# Swapping side chains on a minibinder for a deazaflavin-dependent nitroreductase

The target was a deazaflavin-dependent nitroreductase from the Terrabacteria group.

Target sequence: MASGEKESVTGLPGWLKYLNRVIIFLQRRGIAFFTFHLLTVPGRKSGKMITTPVSPITVGGKQYILSVGATGWVKNARVSGWGVLARGKREQHVKLVEIATEERRSIVREFPVQVPRGVDFFLRTGVVAAPGDPASFEAAADRIAVFRADPA

Starting minibinder: SKEIIEALRRLVEALRARSRVELKKLNGKEEVLEAVINFMRIVLKKAANADELRMGLTPGVSLVEAVLRNYRERQ

The two are predicted to dock like this:
């Protein structure tokens, strides 16, 4: 179980990696949609820059990025501590600071409010229980990886 | 339902059939629209059930809208 994709999640649709490819393709041409940003982090094994679509949320004036566990970009971010967050043609170099479980609850509860279209992914993996409301996300905080993206 | 799925399949196929002509009218944007149409075809092919299809069609429709909006703004 060493591959980044296999390390992440069971239950996600087979077409998801193709969506990620299209999102990246469009954003590199300046076409952004929904809440998607591109997070680029050096690979912990290769050192090569790896780009993943993410949906940042804003809580208390700070940007946060959530994942359904120790996905590939999460593992890389834990090693690098930094990345590049992009929206369309705008890029921002960021420090990536992982948030301890005690601080996650108030942050993750905002995800279904700010990114309602992303809730189904958390539900399908079983990380968050139905109905996927703020309380459901709070209850799942210890299973949701959270990074704060600070200006570098 | 099956009717919605079949209608979407026909829409994707119709877009593909027309895309060769309409893509040239997009003034160099044809590869972008083609990539989105191909993603929608992949959703139709790889979705295991109606829920997965619904999950893929929402971003698929939004991608088409974003491309068309970008094209209109550049006309």
């Amino acid at each position: 179980m060493a591959s980044g994709e296999k390390e992440s999640v069971t239950g996600l649709p087979g077409w998801l990696k193709y969506l990620n490819r299209v999102i990246i393709f469009l954003q590199r041409r300046g076409i952004a949609f929904f809440t998607f940003h591109l997070l680029t982090v050096p690979g912990r094994k290769s050192g090569k820059m790896i780009t993943t679509p993410v949906s940042p949320i804003t809580v208390g004036g700070k940007q946060y990025i959530l994942s359904v566990g120790a996905t590939g970009w999460v593992k890389n971010a834990r090693v690098s501590g930094w990345g590049v967050l992009a929206r369309g043609k705008r890029e921002q170099h960021v420090k990536l600071v992982e948030i301890a479980t005690e601080e996650r609850r108030s942050i993750v509860r905002e995800f279904p409010v700010q990114v309602p279209r992303g809730v189904d992914f958390f539900l399908r993996t079983g990380v968050v229980a139905a109905p996927g409301d703020p309380a459901s996300f709070e209850a799942a905080a210890d299973r949701i990886a959270v990074f704060r993206a600070d200006p570098a | 339902s099956k009717e919605i799925i079949e209608a979407l399949r026909r829409l994707v196929e119709a877009l593909r059939a027309r895309s060769r002509v309409e893509l040239k009218k997009l003034n160099g944007k044809e590869e972008v629209l083609e990539a989105v149409i191909n993603f929608m075809r992949i959703v139709l092919k790889k979705a295991a059930n109606a829920d997965e299809l619904r999950m893929g069609l929402t971003p698929g429709v939004s991608l088409v809208e974003a491309v068309l909006r970008n094209y209109r703004e550049r006309q």

Every structure and outcome here was computed by a prediction model, and none was measured.

## Mutant 1: p.Phe39Val and p.Arg54Glu

Binder Phe39, in helix 2, lay against target Trp15, Tyr18, Leu19 and Val22, while Arg54, in helix 3, formed a salt bridge with target Asp120. With valine and glutamate swapped in, predicted target engagement fell relative to the starting design, which remained the running best.

The mutant could not be placed reliably on the target. Valine probably covered less of the hydrophobic patch, and glutamate may have repelled Asp120, but the effects could not be separated.

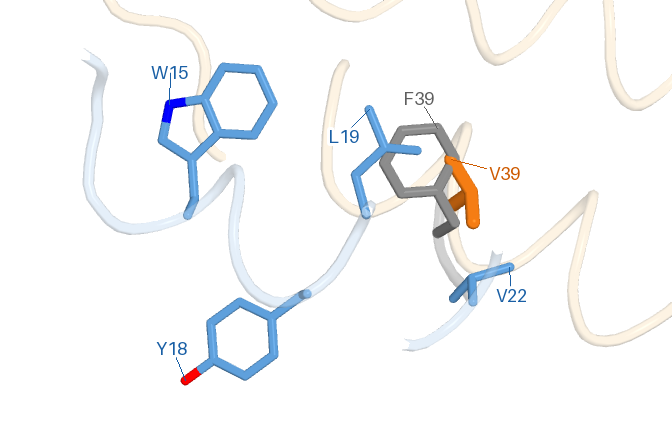
The p.Phe39Val swap, with the old side chain in gray, the new one in orange, and target Trp15, Tyr18, Leu19 and Val22 in blue. The close-ups each come from a single predicted structure, whose polar contacts are dashed; the text counts only contacts that most of the models share.

## Mutant 2: p.Thr58Val and p.Ala66Ile

In binder helix 3, Thr58 grazed target Phe34 and Arg117, and Ala66 grazed target Ile31 and Phe33. Set against the running best, the double mutant was predicted to bind less well.

No dependable binding arrangement emerged. Both swaps added hydrophobic character near the interface, but the contacts did not explain the loss.

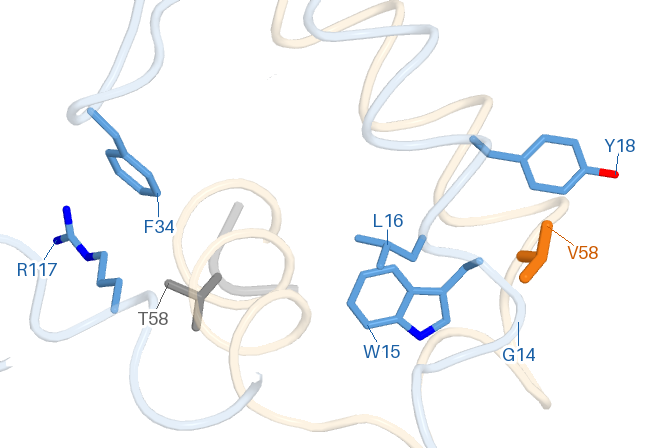
The p.Thr58Val swap overlaid on the earlier pose, near target residues including Trp15, Phe34 and Arg117.

## Mutant 3: p.Glu31Asn

Binder Glu31, in helix 2, rested on target Phe25 and paired with the charge of target Arg29. The asparagine mutant showed about the same computed affinity and was not kept.

Shorter and neutral, Asn31 lost the salt bridge and only brushed Phe25, suggesting that those contacts contributed little.

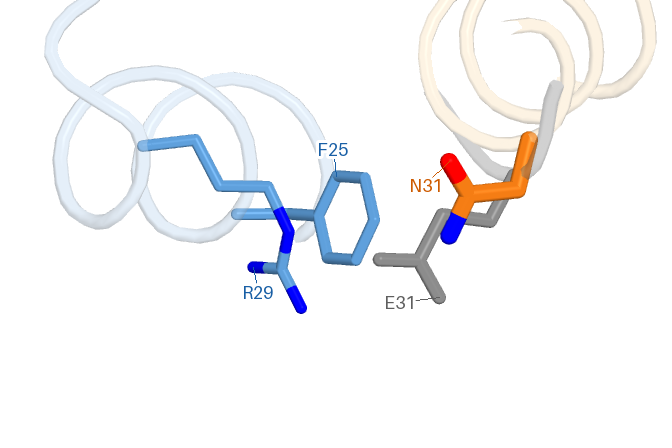
The p.Glu31Asn swap beside target Phe25 and Arg29.

## Mutant 4: p.Val43Thr and p.Ala66Asn

Binder Val43, in helix 2, sat against target Trp15, while Ala66 lightly touched target Ile31 and Phe33. With both made polar, modelled binding probably deteriorated, and the swaps were dropped.

The binder's position became uncertain. Threonine trades one of valine's methyl groups for a hydroxyl, which may have suited the tryptophan ring poorly, although Asn66 could also have contributed.

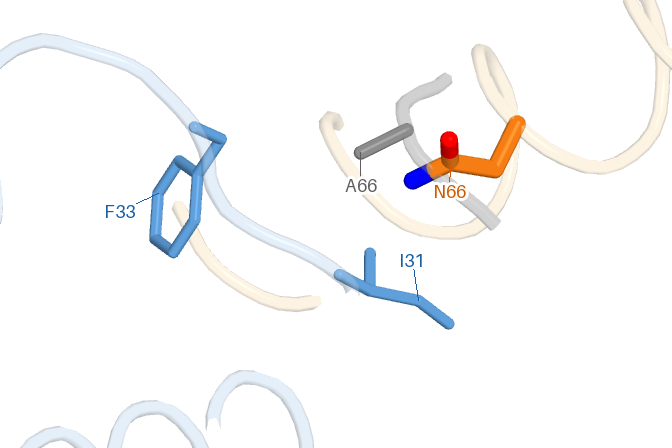
The p.Ala66Asn swap overlaid on the earlier pose, with target Ile31 and Phe33.

## Mutant 5: p.Lys29Pro

Binder Lys29 sat in the loop before helix 2 and made no lasting contact with the target. With proline there, predicted engagement improved greatly, and this mutant became the running best.

Pro29 had no consistent target contact either, but binder Arg74 gained a hydrogen bond to the backbone of target Arg29. Proline restricts backbone motion, so it may have steadied the loop and helped position the binding helices.

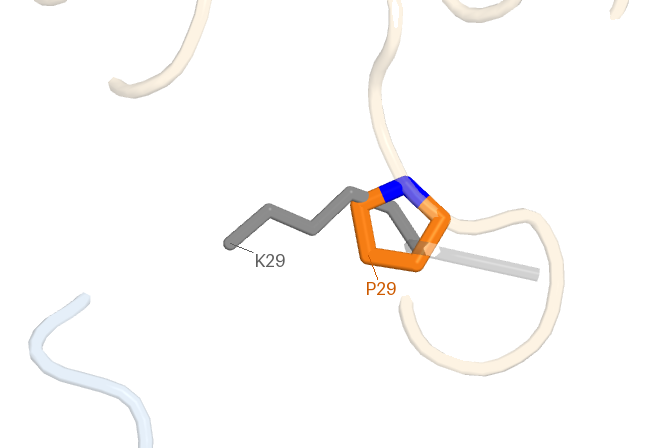
The p.Lys29Pro swap, with no target residue near enough to draw.

## Mutant 6: p.Ile42Ser

Binder Ile42, in helix 2, leaned on target Tyr18. Compared with the running best, which now carried Pro29, the serine mutant had far inferior predicted binding and was discarded.

There was no trustworthy complex to inspect. Small, polar serine probably could not replace the hydrocarbon surface that isoleucine offered the tyrosine ring.

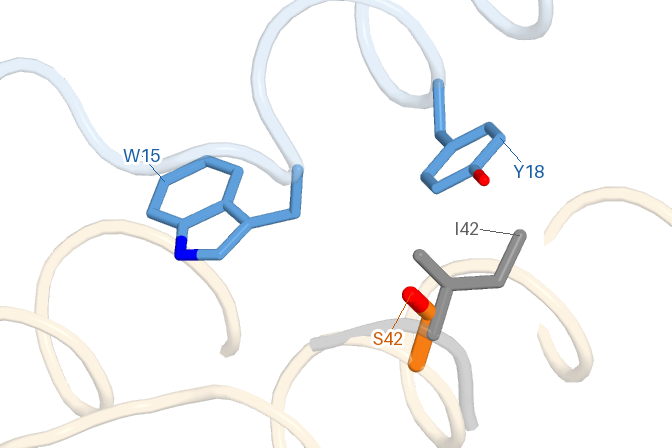
The p.Ile42Ser swap beside target Trp15 and Tyr18.

## Mutant 7: p.Val43Glu

This swap put glutamate in place of binder Val43, the neighbor of target Trp15. The result was a large loss in computed affinity, so valine stayed.

The mutant found no convincing fit. Pressing a carboxylate against tryptophan would strip away water without supplying an opposite charge, a likely reason for this position to prefer a nonpolar residue.

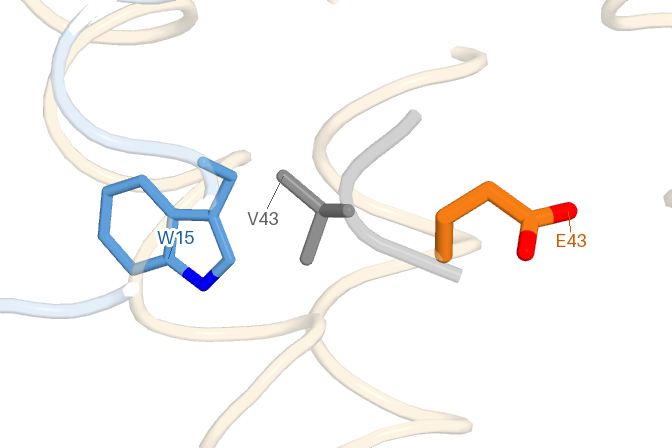
The p.Val43Glu swap overlaid on the earlier pose, with target Trp15.

## Mutant 8: p.Ala66Glu

In the running best, binder Ala66 skimmed target Ile31, Ala32 and Phe33. With glutamate there, modelled binding probably persisted about unchanged, and alanine was retained.

Glu66 settled against Phe33. The position may be open enough for glutamate's carbon stem to meet the ring while its charge stays in water.

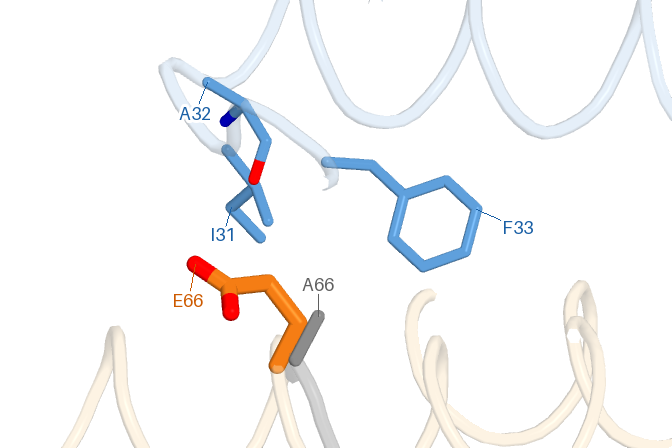
The p.Ala66Glu swap beside target Ile31, Ala32 and Phe33.

## Mutant 9: p.Val43Thr and p.Leu63Phe

Binder Val43 contacted target Trp15, and Leu63, in helix 3, contacted target Phe33. Swapping in threonine and phenylalanine sharply reduced predicted engagement, and neither was kept.

The complex was too uncertain to read. A hydroxyl beside Trp15 may have been costly, the rigid ring at binder position 63 may have crowded the interface, or both.

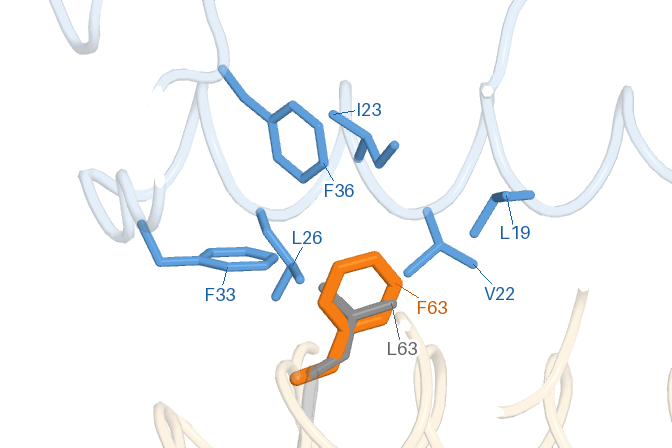
The p.Leu63Phe swap among target residues including Val22, Leu26 and Phe33.

## Mutant 10: p.Val43Asn and p.Val67Leu

Two binder valines changed: Val43, against target Trp15, and Val67, in helix 3 against target Leu26. Next to the running best, this mutant's predicted binding was far weaker, and it was set aside.

No reliable placement was found. The loss fit the idea that polar residues suit binder position 43 badly, though leucine's extra bulk could have shared the blame.

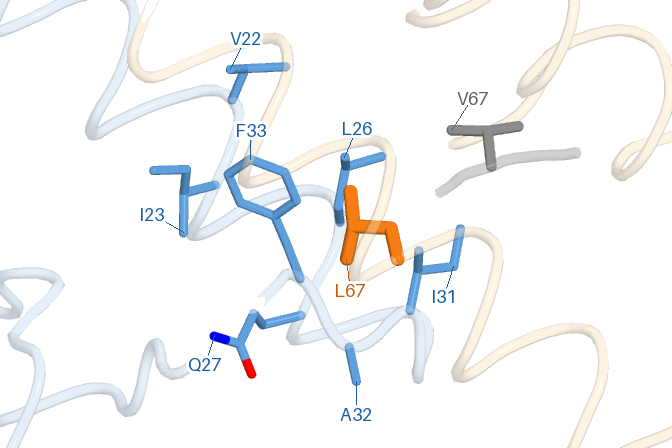
The p.Val67Leu swap overlaid on the earlier pose, near target residues including Leu26, Ile31 and Phe33.

## Mutant 11: p.Asn70Leu

Binder Asn70, in helix 3, hydrogen-bonded to the backbone of target Gly30 and rested on target Ile31. The leucine mutant showed a large drop in computed affinity and went no further.

Its binding geometry was unresolved. Leucine is close to asparagine in size, but its side chain cannot hydrogen-bond, so it probably left the target loop's backbone without a polar partner.

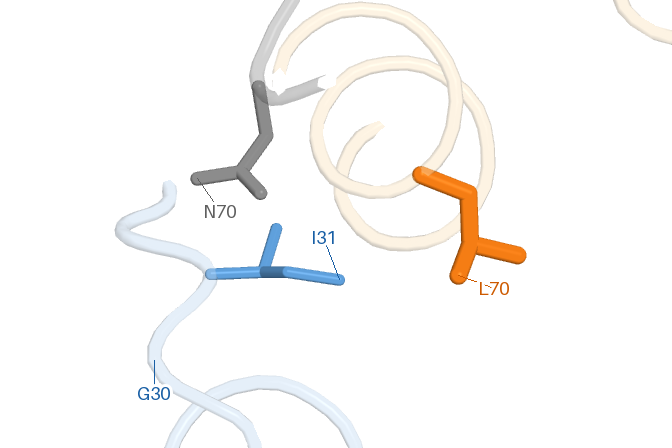
The p.Asn70Leu swap overlaid on the earlier pose, with target Gly30 and Ile31.

## Mutant 12: p.Phe39Gly

Glycine replaced binder Phe39, whose ring spanned target Trp15, Tyr18, Leu19 and Val22. Binding was predicted to deteriorate severely, so phenylalanine stayed.

The mutant had no well-defined position on the target. Removing the ring likely emptied a central hydrophobic contact, and flexible glycine may also have loosened helix 2. The earlier loss with valine, though part of a pair, was consistent with a need for bulk here.

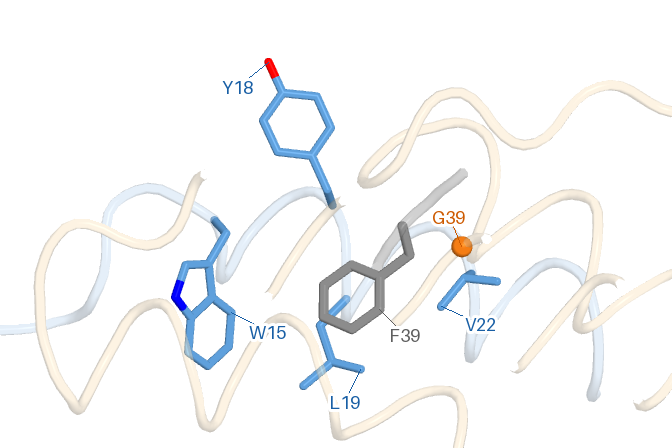
The p.Phe39Gly swap overlaid on the earlier pose, with target Trp15, Tyr18, Leu19 and Val22.

## Mutant 13: p.Val32Trp and p.Arg54Lys

Binder Val32, in helix 2, made glancing contact with target Phe25, Leu26, Arg29 and Ile31, while Arg54 paired with target Asp120. With tryptophan and lysine, predicted engagement was comparable to the running best, which kept its place.

Trp32 pressed against the residues valine had only grazed, while Lys54 had no stable target partner. Binder Lys46 gained contact with target Trp15, and binder Met55 with target Pro13. However, binder Glu31 lost its salt bridge to target Arg29, and binder Val36 left target Leu26. The gains and losses may have cancelled out.

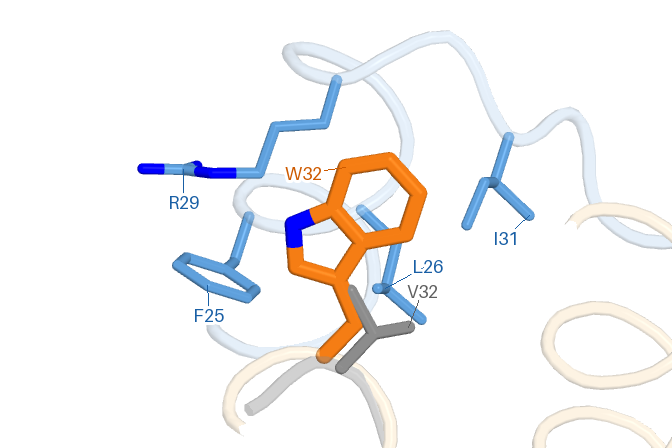
The p.Val32Trp swap beside target Phe25, Leu26, Arg29 and Ile31.

## Mutant 14: p.Tyr71Ile

Binder Tyr71, late in helix 3, only just reached target Ile31. Set against the running best, the isoleucine mutant was predicted to bind far less well and was dropped.

No credible complex formed, and so light a contact did not explain so large a loss. Tyrosine may have helped support the binder's own fold.

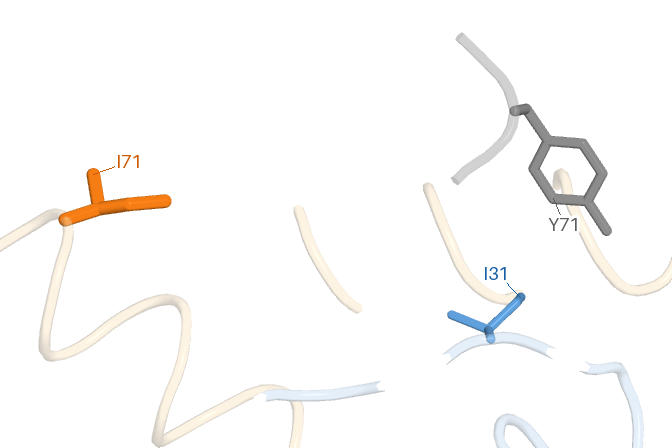
The p.Tyr71Ile swap overlaid on the earlier pose, with target Ile31.

## Mutant 15: p.Asp51Tyr

Binder Asp51, early in helix 3, brushed target Arg124. Swapping it for tyrosine brought a large loss in computed affinity, so aspartate remained.

The new contacts could not be established. Aspartate's negative charge may have complemented the arginine even without close contact, and acidic residues also tend to stabilize the start of a helix.

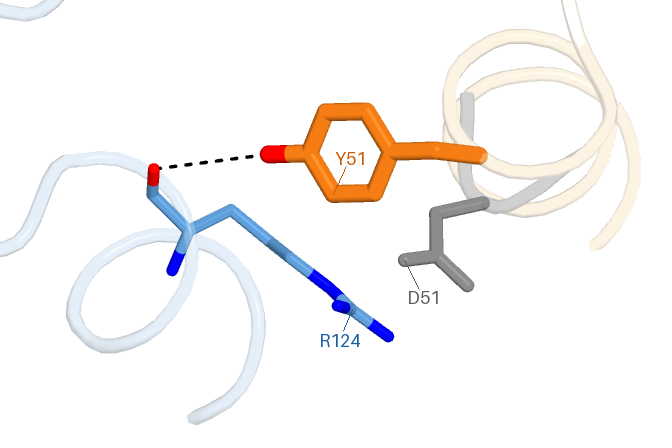
The p.Asp51Tyr swap beside target Arg124.

## Mutant 16: p.Ala66Asp and p.Val67Met

Binder Ala66 lay at the fringe of target Ile31, Ala32 and Phe33, and Val67 sat on target Leu26. With aspartate and methionine, modelled binding probably worsened greatly, and the pair was discarded.

The binder's placement was again doubtful. Since glutamate had been tolerated at position 66, the longer methionine was a plausible culprit. Aspartate is shorter than glutamate and less suited to helices, though, so it could not be cleared.

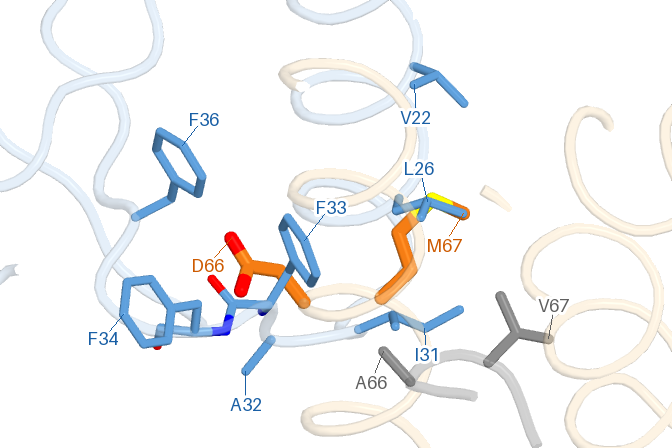
The p.Ala66Asp and p.Val67Met swaps overlaid on the earlier pose, near target residues including Leu26, Ile31 and Phe33.

## Mutant 17: p.Val32Asp

Aspartate replaced binder Val32, which loosely bordered target Phe25, Leu26, Arg29 and Ile31. Predicted engagement improved, and Asp32 joined Pro29 in the running best.

Asp32 fitted against target Leu26, Arg29 and Ile31 and formed a salt bridge with that arginine, while binder Val36 lost contact with Leu26. Tryptophan had also added packing here, in a double mutant with no net benefit, so charge pairing was the likelier source of the gain.

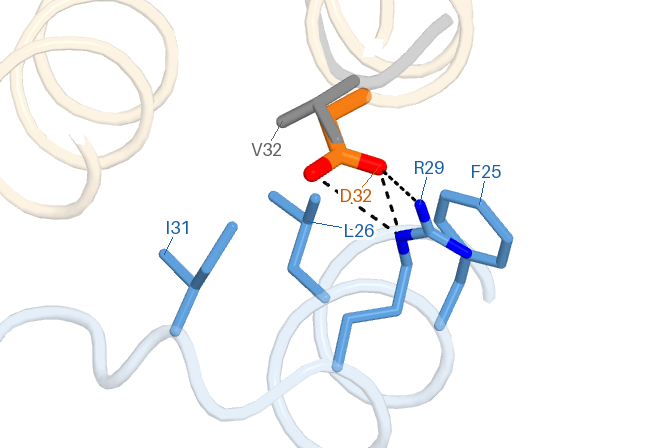
The p.Val32Asp swap beside target Phe25, Leu26, Arg29 and Ile31.

## Mutant 18: p.Pro59Ile

Binder Pro59, within helix 3, made faint contact with target Phe33. The isoleucine mutant's predicted binding was practically indistinguishable from that of the running best, and proline stayed.

Ile59 nestled against target Trp15, Leu19 and Phe33. Binder Asn70 gained a hydrogen bond to the backbone of target Gly30, but binder Arg54 lost its salt bridge to target Asp120. The helix may have shifted, trading one interaction for another.

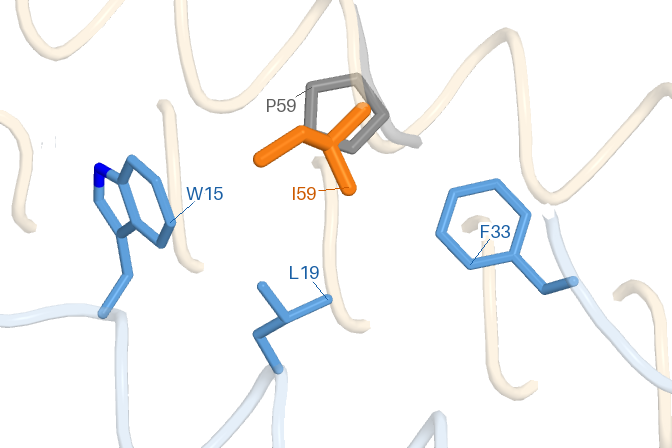
The p.Pro59Ile swap beside target Trp15, Leu19 and Phe33.

## Mutant 19: p.Leu63Val and p.Arg69Asn

In binder helix 3, Leu63 lay against target Phe33, and Arg69 grazed target Ala32. Together, valine and asparagine gave a gain in computed affinity, and both entered the running best.

Val63 met target Phe33 and Phe34, while Asn69 made no persistent target contact. Binder Pro59 gained contact with Phe34, and binder Ser62 lost contact with Phe33. The smaller valine may have let the helix settle onto this aromatic loop, but neither swap was tested alone.

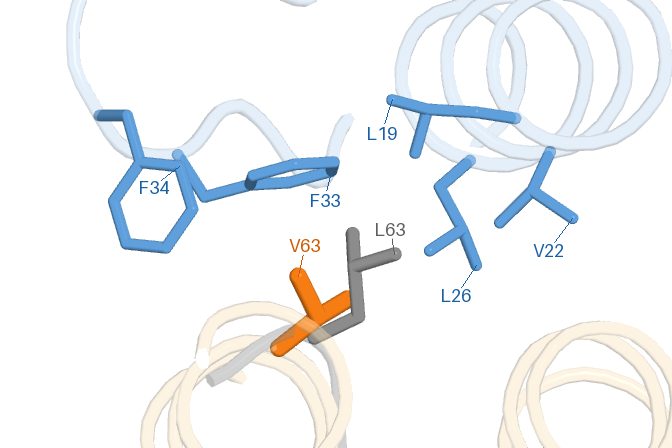
The p.Leu63Val swap among target residues including Leu26, Phe33 and Phe34.

## The final design

The best design overall carried p.Lys29Pro, p.Val32Asp, p.Leu63Val and p.Arg69Asn. It was predicted to bind far better than the starting minibinder, with a confidently modelled interface.

Final sequence: SKEIIEALRRLVEALRARSRVELKKLNGPEEDLEAVINFMRIVLKKAANADELRMGLTPGVSVVEAVLNNYRERQ

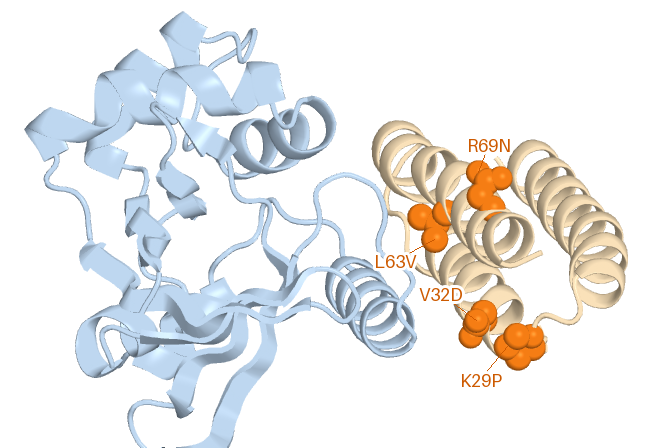
The whole final complex, with the target in pale blue, the binder in pale orange and the changed side chains as orange spheres.

## What this target wants from a binder

The predictions favor a nonpolar face on binder helix 2: a large ring at Phe39 over target Trp15, Tyr18, Leu19 and Val22, flanked by Ile42 on Tyr18 and Val43 on Trp15. On helix 3, they favor compact hydrophobic residues, with Val63 against target Phe33 and Phe34, and Val67 against target Leu26. That size preference is tentative, because those positions changed only in double mutants.

Around this core, the predictions favor acidic binder residues facing target arginines, notably Asp32 at Arg29 and Asp51 at Arg124. In the final model, binder Glu52 also paired with Arg124, and binder Met55 lay against target Trp15 and Phe121, though neither was varied. The salt bridges from binder Glu31 and Arg54 looked more dispensable. The predictions also favor proline at binder loop position 29, and keeping polar Asn70 and aromatic Tyr71 beside target Ile31.

They argue against shrinking binder Phe39, making positions 42 or 43 polar and, less certainly, enlarging positions 63 or 67. Extra packing at positions 32, 59 or 66 was not enough to raise predicted affinity, and a light contact, as at Asp51 or Tyr71, did not mean a residue was safe to swap.